User: Which surface does this minibinder cover on its target, a bacterial protein containing a calcium/calmodulin-dependent protein kinase II association domain?

Target: MNDPEIMEFLHKHMQAIRENDLEAYCSTVSEDLSLYEWWITPHRLDGVPFHEFMMSANARRGVVFGEPEGSEGKPATETRFDYANLHIQRYGDTAIASYTLLISSASPQGVSVSSHNESRVMVKLDSAWKVVHVHKSPAWNAPHMPPAGHEA

Starting binder: MTIEELIDNTPDPYLRKMMQMLLDEVRAQGGEVDEYQGRLIRMVYRQFVKPSGRVNLTEEEFVELFSQ

In silico complex, binder last:
Amino acid sequence: MNDPEIMEFLHKHMQAIRENDLEAYCSTVSEDLSLYEWWITPHRLDGVPFHEFMMSANARRGVVFGEPEGSEGKPATETRFDYANLHIQRYGDTAIASYTLLISSASPQGVSVSSHNESRVMVKLDSAWKVVHVHKSPAWNAPHMPPAGHEA
Amino acid sequence: MTIEELIDNTPDPYLRKMMQMLLDEVRAQGGEVDEYQGRLIRMVYRQFVKPSGRVNLTEEEFVELFSQ
């Protein structure tokens, strides 16, 4: 197991994302949230503006887990998320959840599943848990090599 | 200068992609920067564009470039 308190909070936070519920989402994050979102940039992002933009755009389009480029997202009514290889480390008022996020979407061809690794650092501030850092990375390949011909 | 010129002259391909994504979204919504777009545009300016030293624009001037 598992830490039921952290599991409940993680679910609240992830369900807000699944629903594109900006108010609920913002209640679960710190204002100084930081992010690594590998699919858009190799650089650290200040996370609240990025997630607000993404979730707002996804809500307008009727999709969830969408990227503005490269992916249109998945229809909200046909998509769910699950955790694989979930591990929770708790150190008092700090916790780290590490997992592979599975995003399942139904289609006429069956169920498609996409995945990526995430870690979320959570801190309890004034009796409320907040996510303060998110790191996302690919889950489909290792080692991660630059595409042929790409140089920094 | 135009936003297209600014994007084209930005050396970092990932920053160019992010600015183009923002521009495309602003244009898809009628060419006026909305609240959430504006917050992200300002974050991009503060975190990446201003520190680069490559442009002589205020934050407000940068945001205005994204409007039609």
């Amino acid at each position: 197991m598992n830490d039921p308190e952290i599991m409940e909070f993680l679910h609240k936070h992830m369900q807000a994302i699944r629903e594109n519920d900006l108010e609920a989402y913002c209640s679960t994050v710190s204002e100084d949230l930081s992010l690594y979102e590998w699919w858009i940039t190799p650089h650290r992002l200040d996370g609240v503006p990025f997630h607000e933009f993404m979730m707002s755009a996804n809500a307008r389009r009727g999709v969830v887990f969408g990227e503005p480029e490269g992916s249109e997202g998945k229809p909200a009514t046909e998509t769910r998320f699950d955790y694989a290889n979930l591990h929770i480390q708790r150190y008092g008022d700090t916790a780290i959840a590490s997992y592979t996020l599975l995003i399942s979407s139904a289609s006429p061809q069956g169920v498609s599943v996409s995945s990526h690794n995430e870690s979320r650092v959570m801190v309890k501030l004034d009796s409320a848990w907040k996510v303060v850092h998110v790191h996302k990375s690919p889950a489909w390949n290792a080692p991660h090599m630059p595409p042929a011909g790409h140089e920094a | 200068m135009t936003i297209e010129e600014l994007i084209d002259n930005t050396p970092d391909p990932y920053l160019r992609k992010m600015m183009q994504m923002l521009l495309d979204e602003v244009r898809a919504q009628g060419g006026e920067v909305d609240e959430y777009q504006g917050r992200l545009i300002r974050m991009v300016y503060r975190q990446f564009v201003k520190p680069s030293g490559r442009v002589n624009l205020t934050e407000e001037e940068f945001v205005e470039l994204f409007s039609q």

Expert: It mainly covers a target loop from W39 to D46 and the following helix, where P49, F50 and F53 form a hydrophobic patch bordered by charged E52 and R60. The binder's second and third helices lie against this surface. All structures and binding effects here are computed, and none of these binders has been made or tested.

User: I only have budget for mutations that improve binding. Binder R39, in helix 3, forms a salt bridge with target E52. Does R39→M qualify?

Expert: It doesn't; predicted binding falls sharply, and no reliable bound arrangement emerges. Methionine is long but uncharged, so losing the salt bridge is the likely cause.

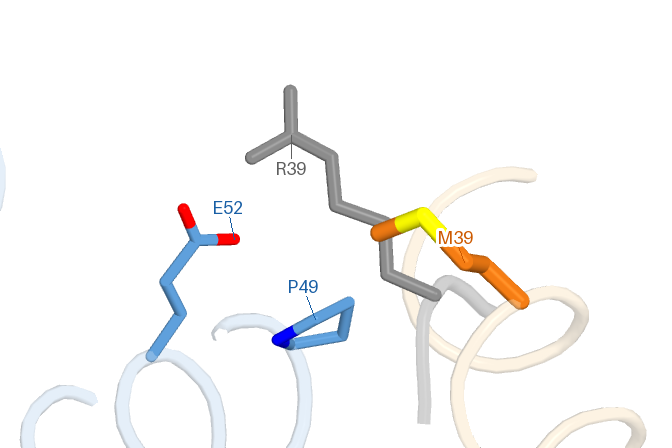
R39→M near target P49 and E52, with the old side chain gray, the new one orange and target residues blue. Each close-up shows one of several predicted models, with close polar atoms joined by dashes; a bond that most other predictions lack is treated as absent in the text.

User: Pick the word for binding when R39→Q replaces that same partner of target E52: stronger or weaker?

Expert: Much weaker than the start, in the prediction, with the binder's placement uncertain. Glutamine can hydrogen bond, but that apparently cannot replace a positive charge.

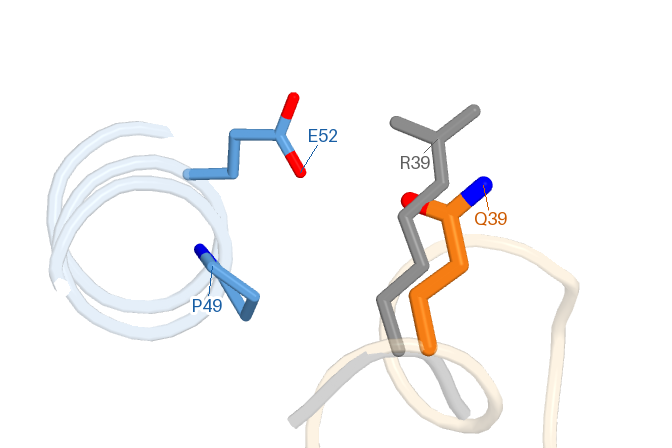
R39→Q, overlaid on the earlier design's pose, near target P49 and E52.

User: Binder Y14, in helix 2, rests against target T41 and P42. Is Y14→L a gain-of-affinity mutation?

Expert: No, it greatly reduces predicted affinity. The complex is too uncertain to show what leucine touches, so the cause is unclear.

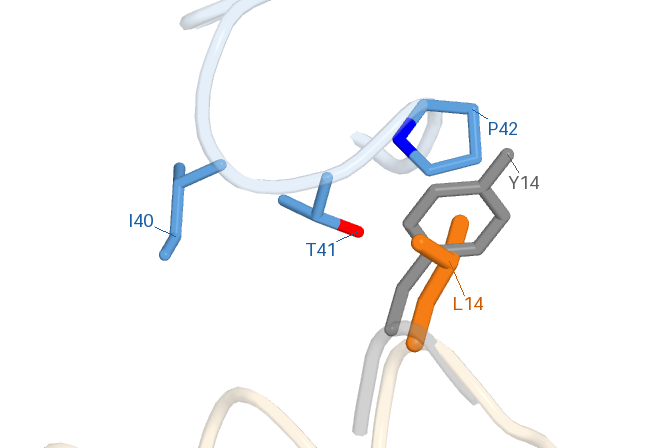
Y14→L, overlaid on the earlier pose, near target I40, T41 and P42.

User: Binder E25 in helix 2 and Q37 in helix 3 both touch target F53, and E25 forms a salt bridge with target R60. Should E25→L with Q37→W keep, gain or lose binding?

Expert: It is expected to lose a great deal, with no dependable docking. The missing charge or the bulky tryptophan could be responsible, but this design cannot separate them.

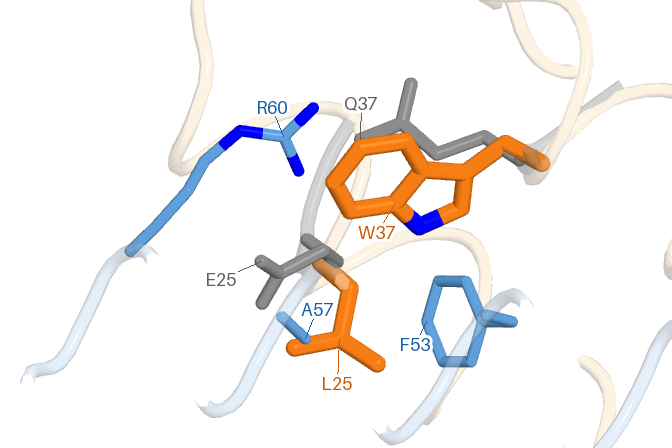
E25→L and Q37→W near target F53, A57 and R60.

User: Binder L40, in helix 3, sits against target P49, F50 and F53. Does L40→V favor binding or disfavor it?

Expert: Neither, the prediction suggests. Valine reaches the same residues, while binder M21 gains contact with target I40 and binder Q47 with target L45. The patch seems to tolerate a smaller hydrophobic group, but the start remains the best design so far.

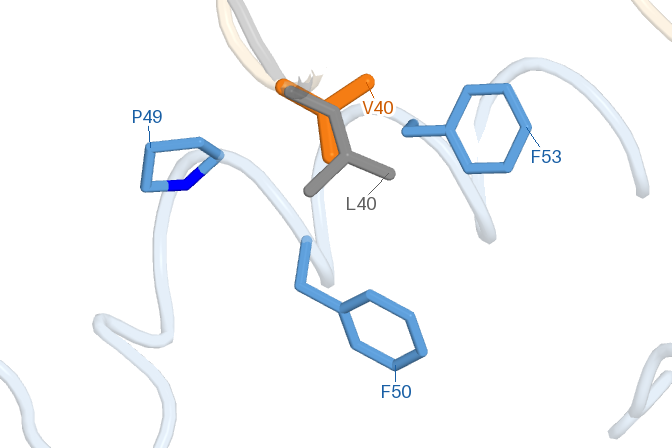
L40→V near target P49, F50 and F53.

User: Is E25→W with Q47→K worth my budget? Binder E25 meets target F53 and R60, and Q47, in helix 3, hydrogen bonds to the backbone of target R44 and D46.

Expert: It isn't; modelled binding drops steeply and the interface is unresolved. Both mutations replace polar partners of the target, so either might be responsible.

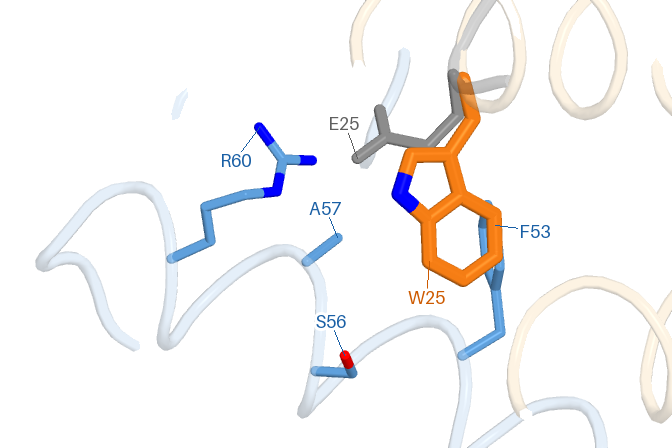
E25→W, overlaid on the earlier pose, near target F53, S56, A57 and R60.

User: Binder M43, in helix 3, leans on target P49. Is binding stronger or weaker with M43→R?

Expert: Far weaker, as computed, with no trustworthy placement. A charged group may be a poor match for the nonpolar proline ring.

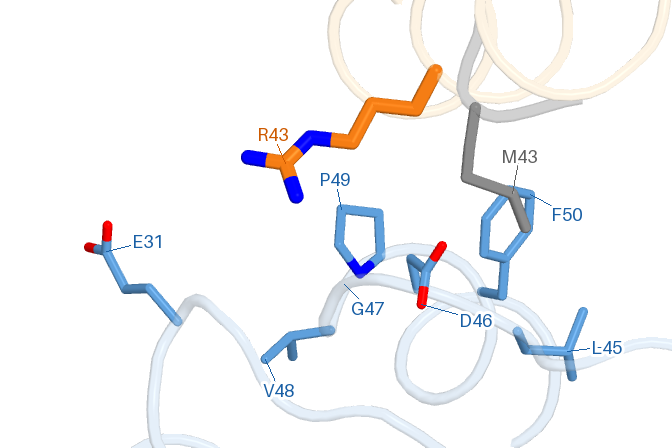
M43→R near target L45, D46, P49 and F50.

User: Does R39→L, replacing the binder's salt bridge to target E52, raise affinity?

Expert: No, predicted affinity is much lower, and the contacts cannot be assigned. Methionine, glutamine and leucine all lack the positive charge, which points to the salt bridge as important.

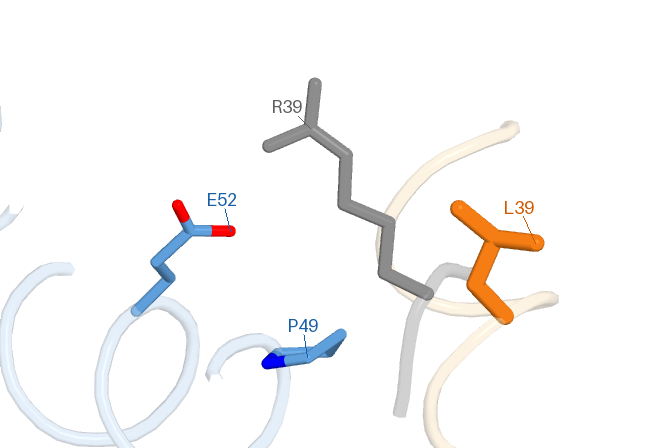
R39→L near target P49 and E52.

User: Binder Y14 touches target T41 and P42, while F48, in helix 3, touches target H43 and L45. What is expected of Y14→Q with F48→I?

Expert: A large predicted loss of binding, without a clear bound position. Packing along the target loop may suffer, though neither mutation can be blamed individually.

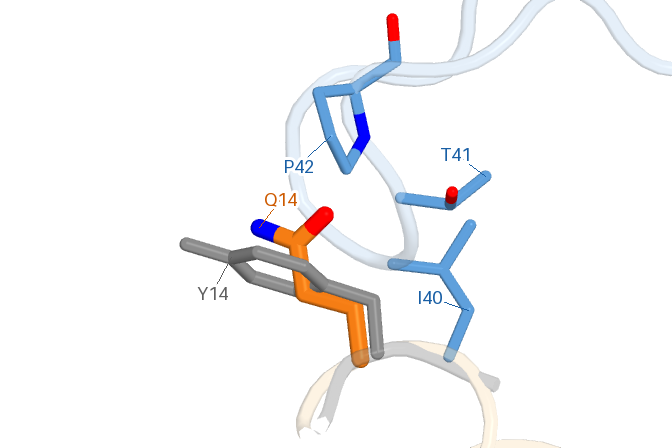
Y14→Q, overlaid on the earlier pose, near target I40, T41 and P42.

User: Does Q47→K alone favor binding? It replaces the binder glutamine that bonds to the backbone of target R44 and D46.

Expert: It strongly disfavors predicted binding and leaves the docking in doubt. Glutamine's amide both donates and accepts hydrogen bonds, which lysine probably cannot mimic. This mutation could by itself account for the earlier loss alongside E25→W.

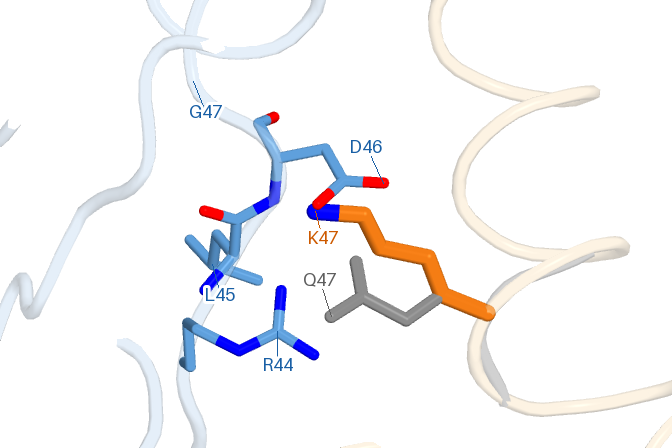
Q47→K, overlaid on the earlier pose, near target R44, L45, D46 and G47.

User: Does M43→W, at the binder's contact with target P49, qualify as an improvement?

Expert: It doesn't; computed binding goes far down, with no credible complex. Tryptophan is hydrophobic too, but its rigid rings may not fit where flexible methionine does.

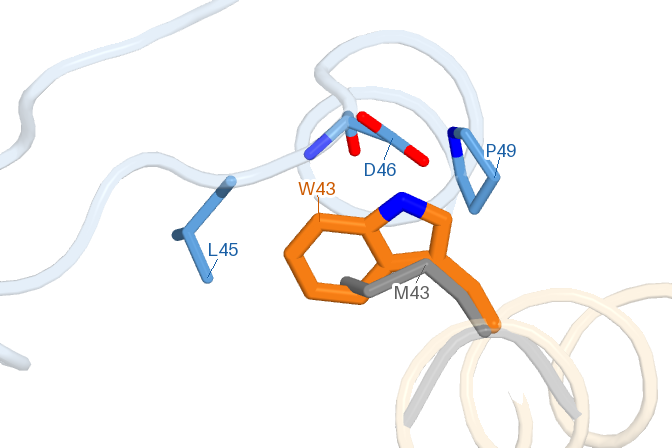
M43→W, overlaid on the earlier pose, near target L45, D46 and P49.

User: Stronger or weaker with E25→Y, which changes the binder residue touching target F53 and pairing with R60?

Expert: Much weaker, by prediction, and the binding geometry is uncertain. An aromatic ring apparently cannot make up for the lost charge pair.

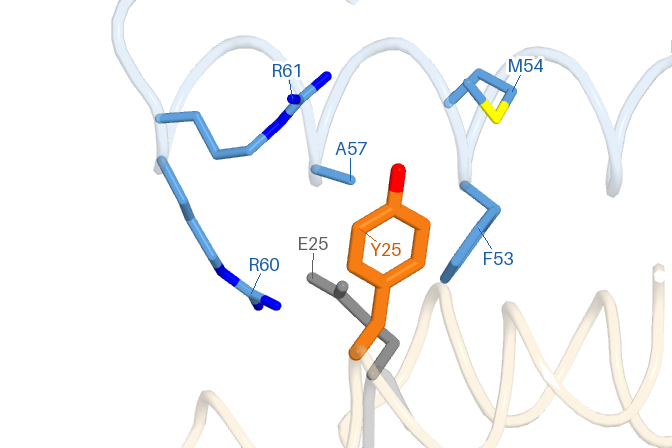
E25→Y near target F53, M54, A57, R60 and R61.

User: Is there an affinity gain from Q47→H, where the binder hydrogen bonds to the target backbone at R44 and D46?

Expert: No, modelled affinity falls heavily, with no well-defined interface. Histidine can hydrogen bond, but its ring probably presents those atoms at a different reach and angle.

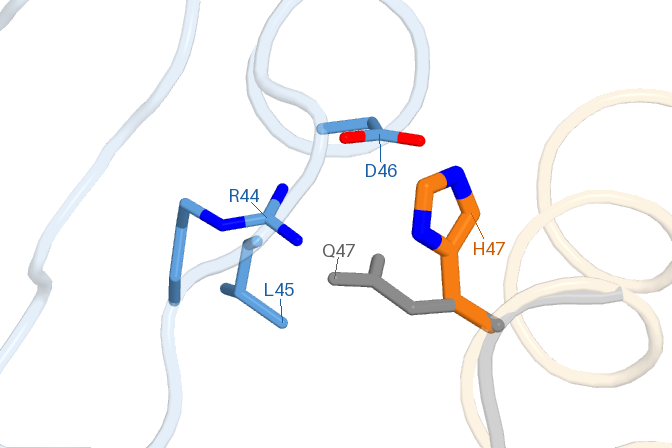
Q47→H, overlaid on the earlier pose, near target R44, L45 and D46.

User: And if Q47→G removes that backbone-bonding side chain entirely, is binding kept, gained or lost?

Expert: A large loss is expected, and the binder cannot be placed reliably. Together with lysine and histidine, glycine suggests that the glutamine amide itself matters.

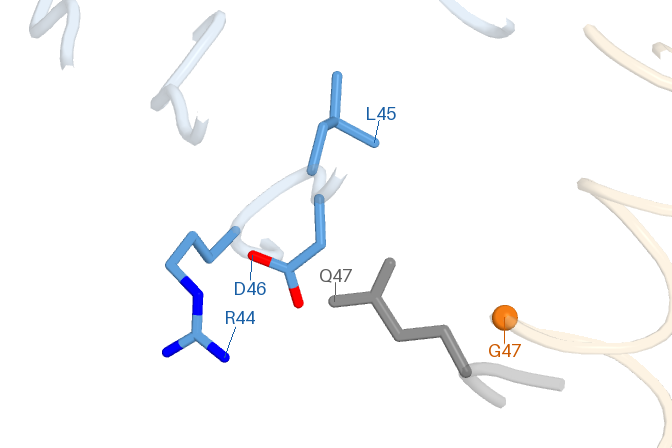
Q47→G near target R44, L45 and D46.

User: Does M43→K, at the binder position resting on target P49, favor or disfavor binding?

Expert: It heavily disfavors binding in the prediction, leaving the contacts unknown. Lysine is flexible like methionine, so its charged tip is a plausible cause.

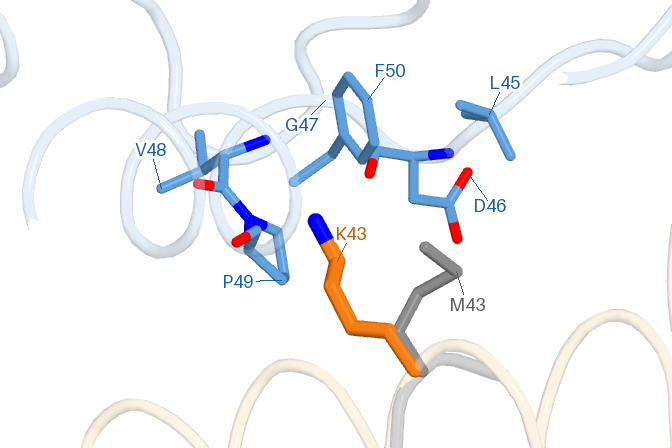
M43→K, overlaid on the earlier pose, near target L45, D46, P49 and F50.

User: Binder L40 contacts target P49, F50 and F53. Does L40→F earn a place in my budget?

Expert: It does; predicted binding goes up, making this the best design so far. Phenylalanine touches the same residues, and its ring may suit the aromatic patch better than leucine or valine. Elsewhere, binder M21 gains contact with target I40, and binder M18 loses contact with target T41.

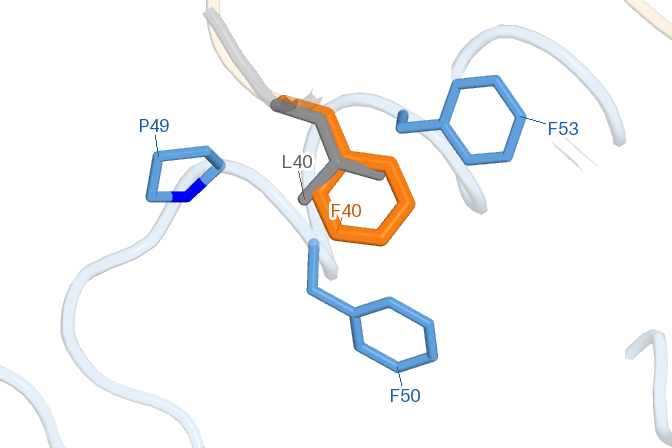
L40→F near target P49, F50 and F53.

User: With L40→F carried forward, is binding stronger or weaker when M43→R replaces the methionine against target P49?

Expert: Predicted binding is far weaker than with L40→F alone. Arginine still touches P49 and adds a hydrogen bond to the target D46 backbone, but binder K17 loses its bond to the target W39 backbone. The new bond may not repay the cost of partly burying a charge.

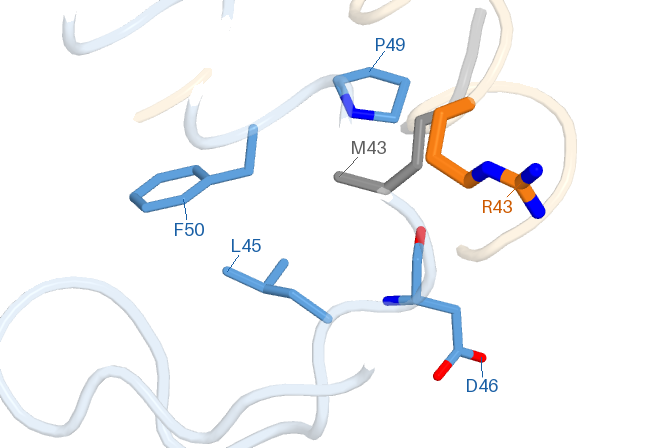
M43→R near target L45, D46, P49 and F50.

User: The binder's L22, in helix 2, touches target F53. Is L22→I a gain-of-affinity mutation on the L40→F design?

Expert: Yes, predicted affinity improves, and this becomes the best design so far. Isoleucine keeps the F53 contact, while binder Q29 loses its hydrogen bond to target R60. The different branching may fit better, but the contacts do not explain the gain.

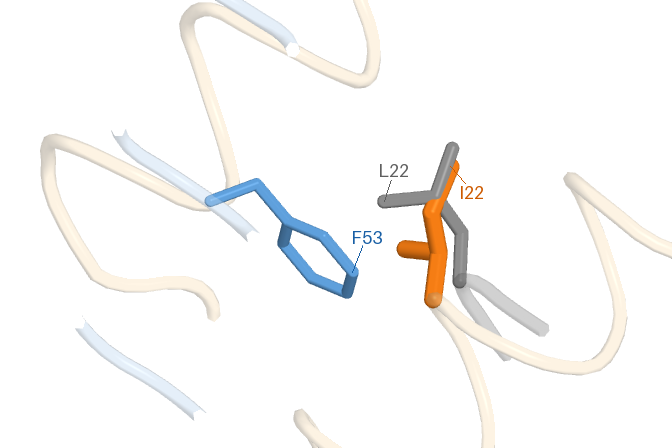
Binder L22→I near target F53.

User: Binder Y14 meets target T41 and P42, and Y36, in helix 3, meets target L22, E52 and S56. Keeping L40→F and L22→I, should Y14→D with Y36→I keep, gain or lose binding?

Expert: It is expected to gain binding over the best design so far. Binder D14 still touches T41 and P42, and I36 retains E52 and S56 but no longer reaches target L22. Neither tyrosine seems essential here, though the contacts reveal no clear cause and neither mutation can take the credit alone.

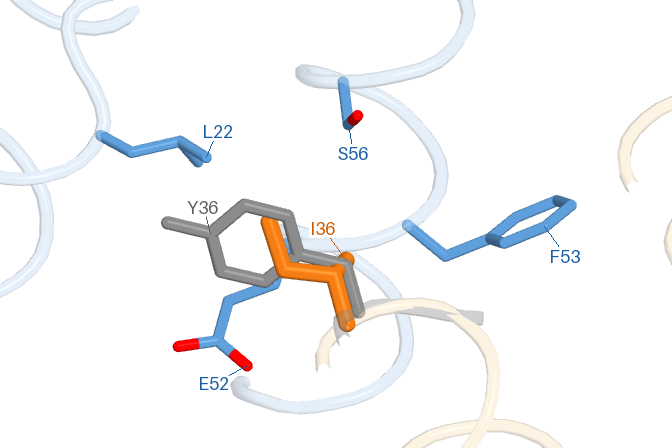
Y36→I near target L22, E52, F53 and S56.

User: Which design ranks best overall?

Expert: The one carrying Y14→D, L22→I, Y36→I and L40→F, which is predicted to bind far better than the start.

Its sequence: MTIEELIDNTPDPDLRKMMQMILDEVRAQGGEVDEIQGRFIRMVYRQFVKPSGRVNLTEEEFVELFSQ

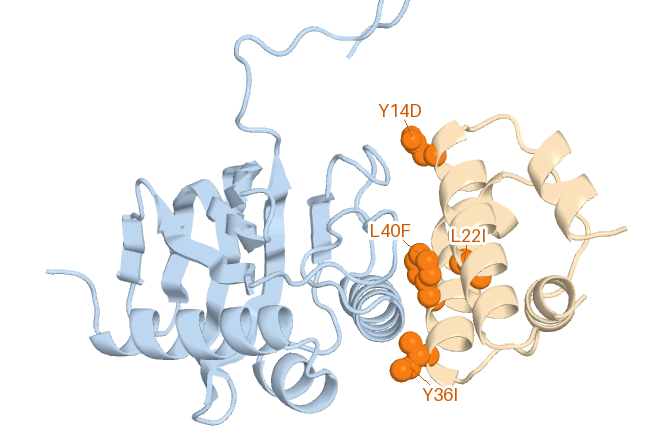
The whole final complex, with the target pale blue, the binder pale orange and side chains that differ from the start as orange spheres.

User: What does this target want from a binder?

Expert: The predictions favor a hydrophobic center, with phenylalanine at binder position 40 against target P49, F50 and F53, isoleucine at 22 against F53, and slim, uncharged methionine at 43 against P49. Around it they favor specific polar partners: binder R39 for target E52, binder E25 for target R60, and binder Q47 for the target backbone at R44 and D46.

The evidence is thinner at the edges. Binder D14 and I36 are favored as a pair, although leucine at 14 fares badly. Binder F48 covers target H43 and L45 but is never changed alone.

The predictions argue against neutral replacements for binder R39 or E25, a positive charge or a bulky ring at 43, and giving up the amide at 47.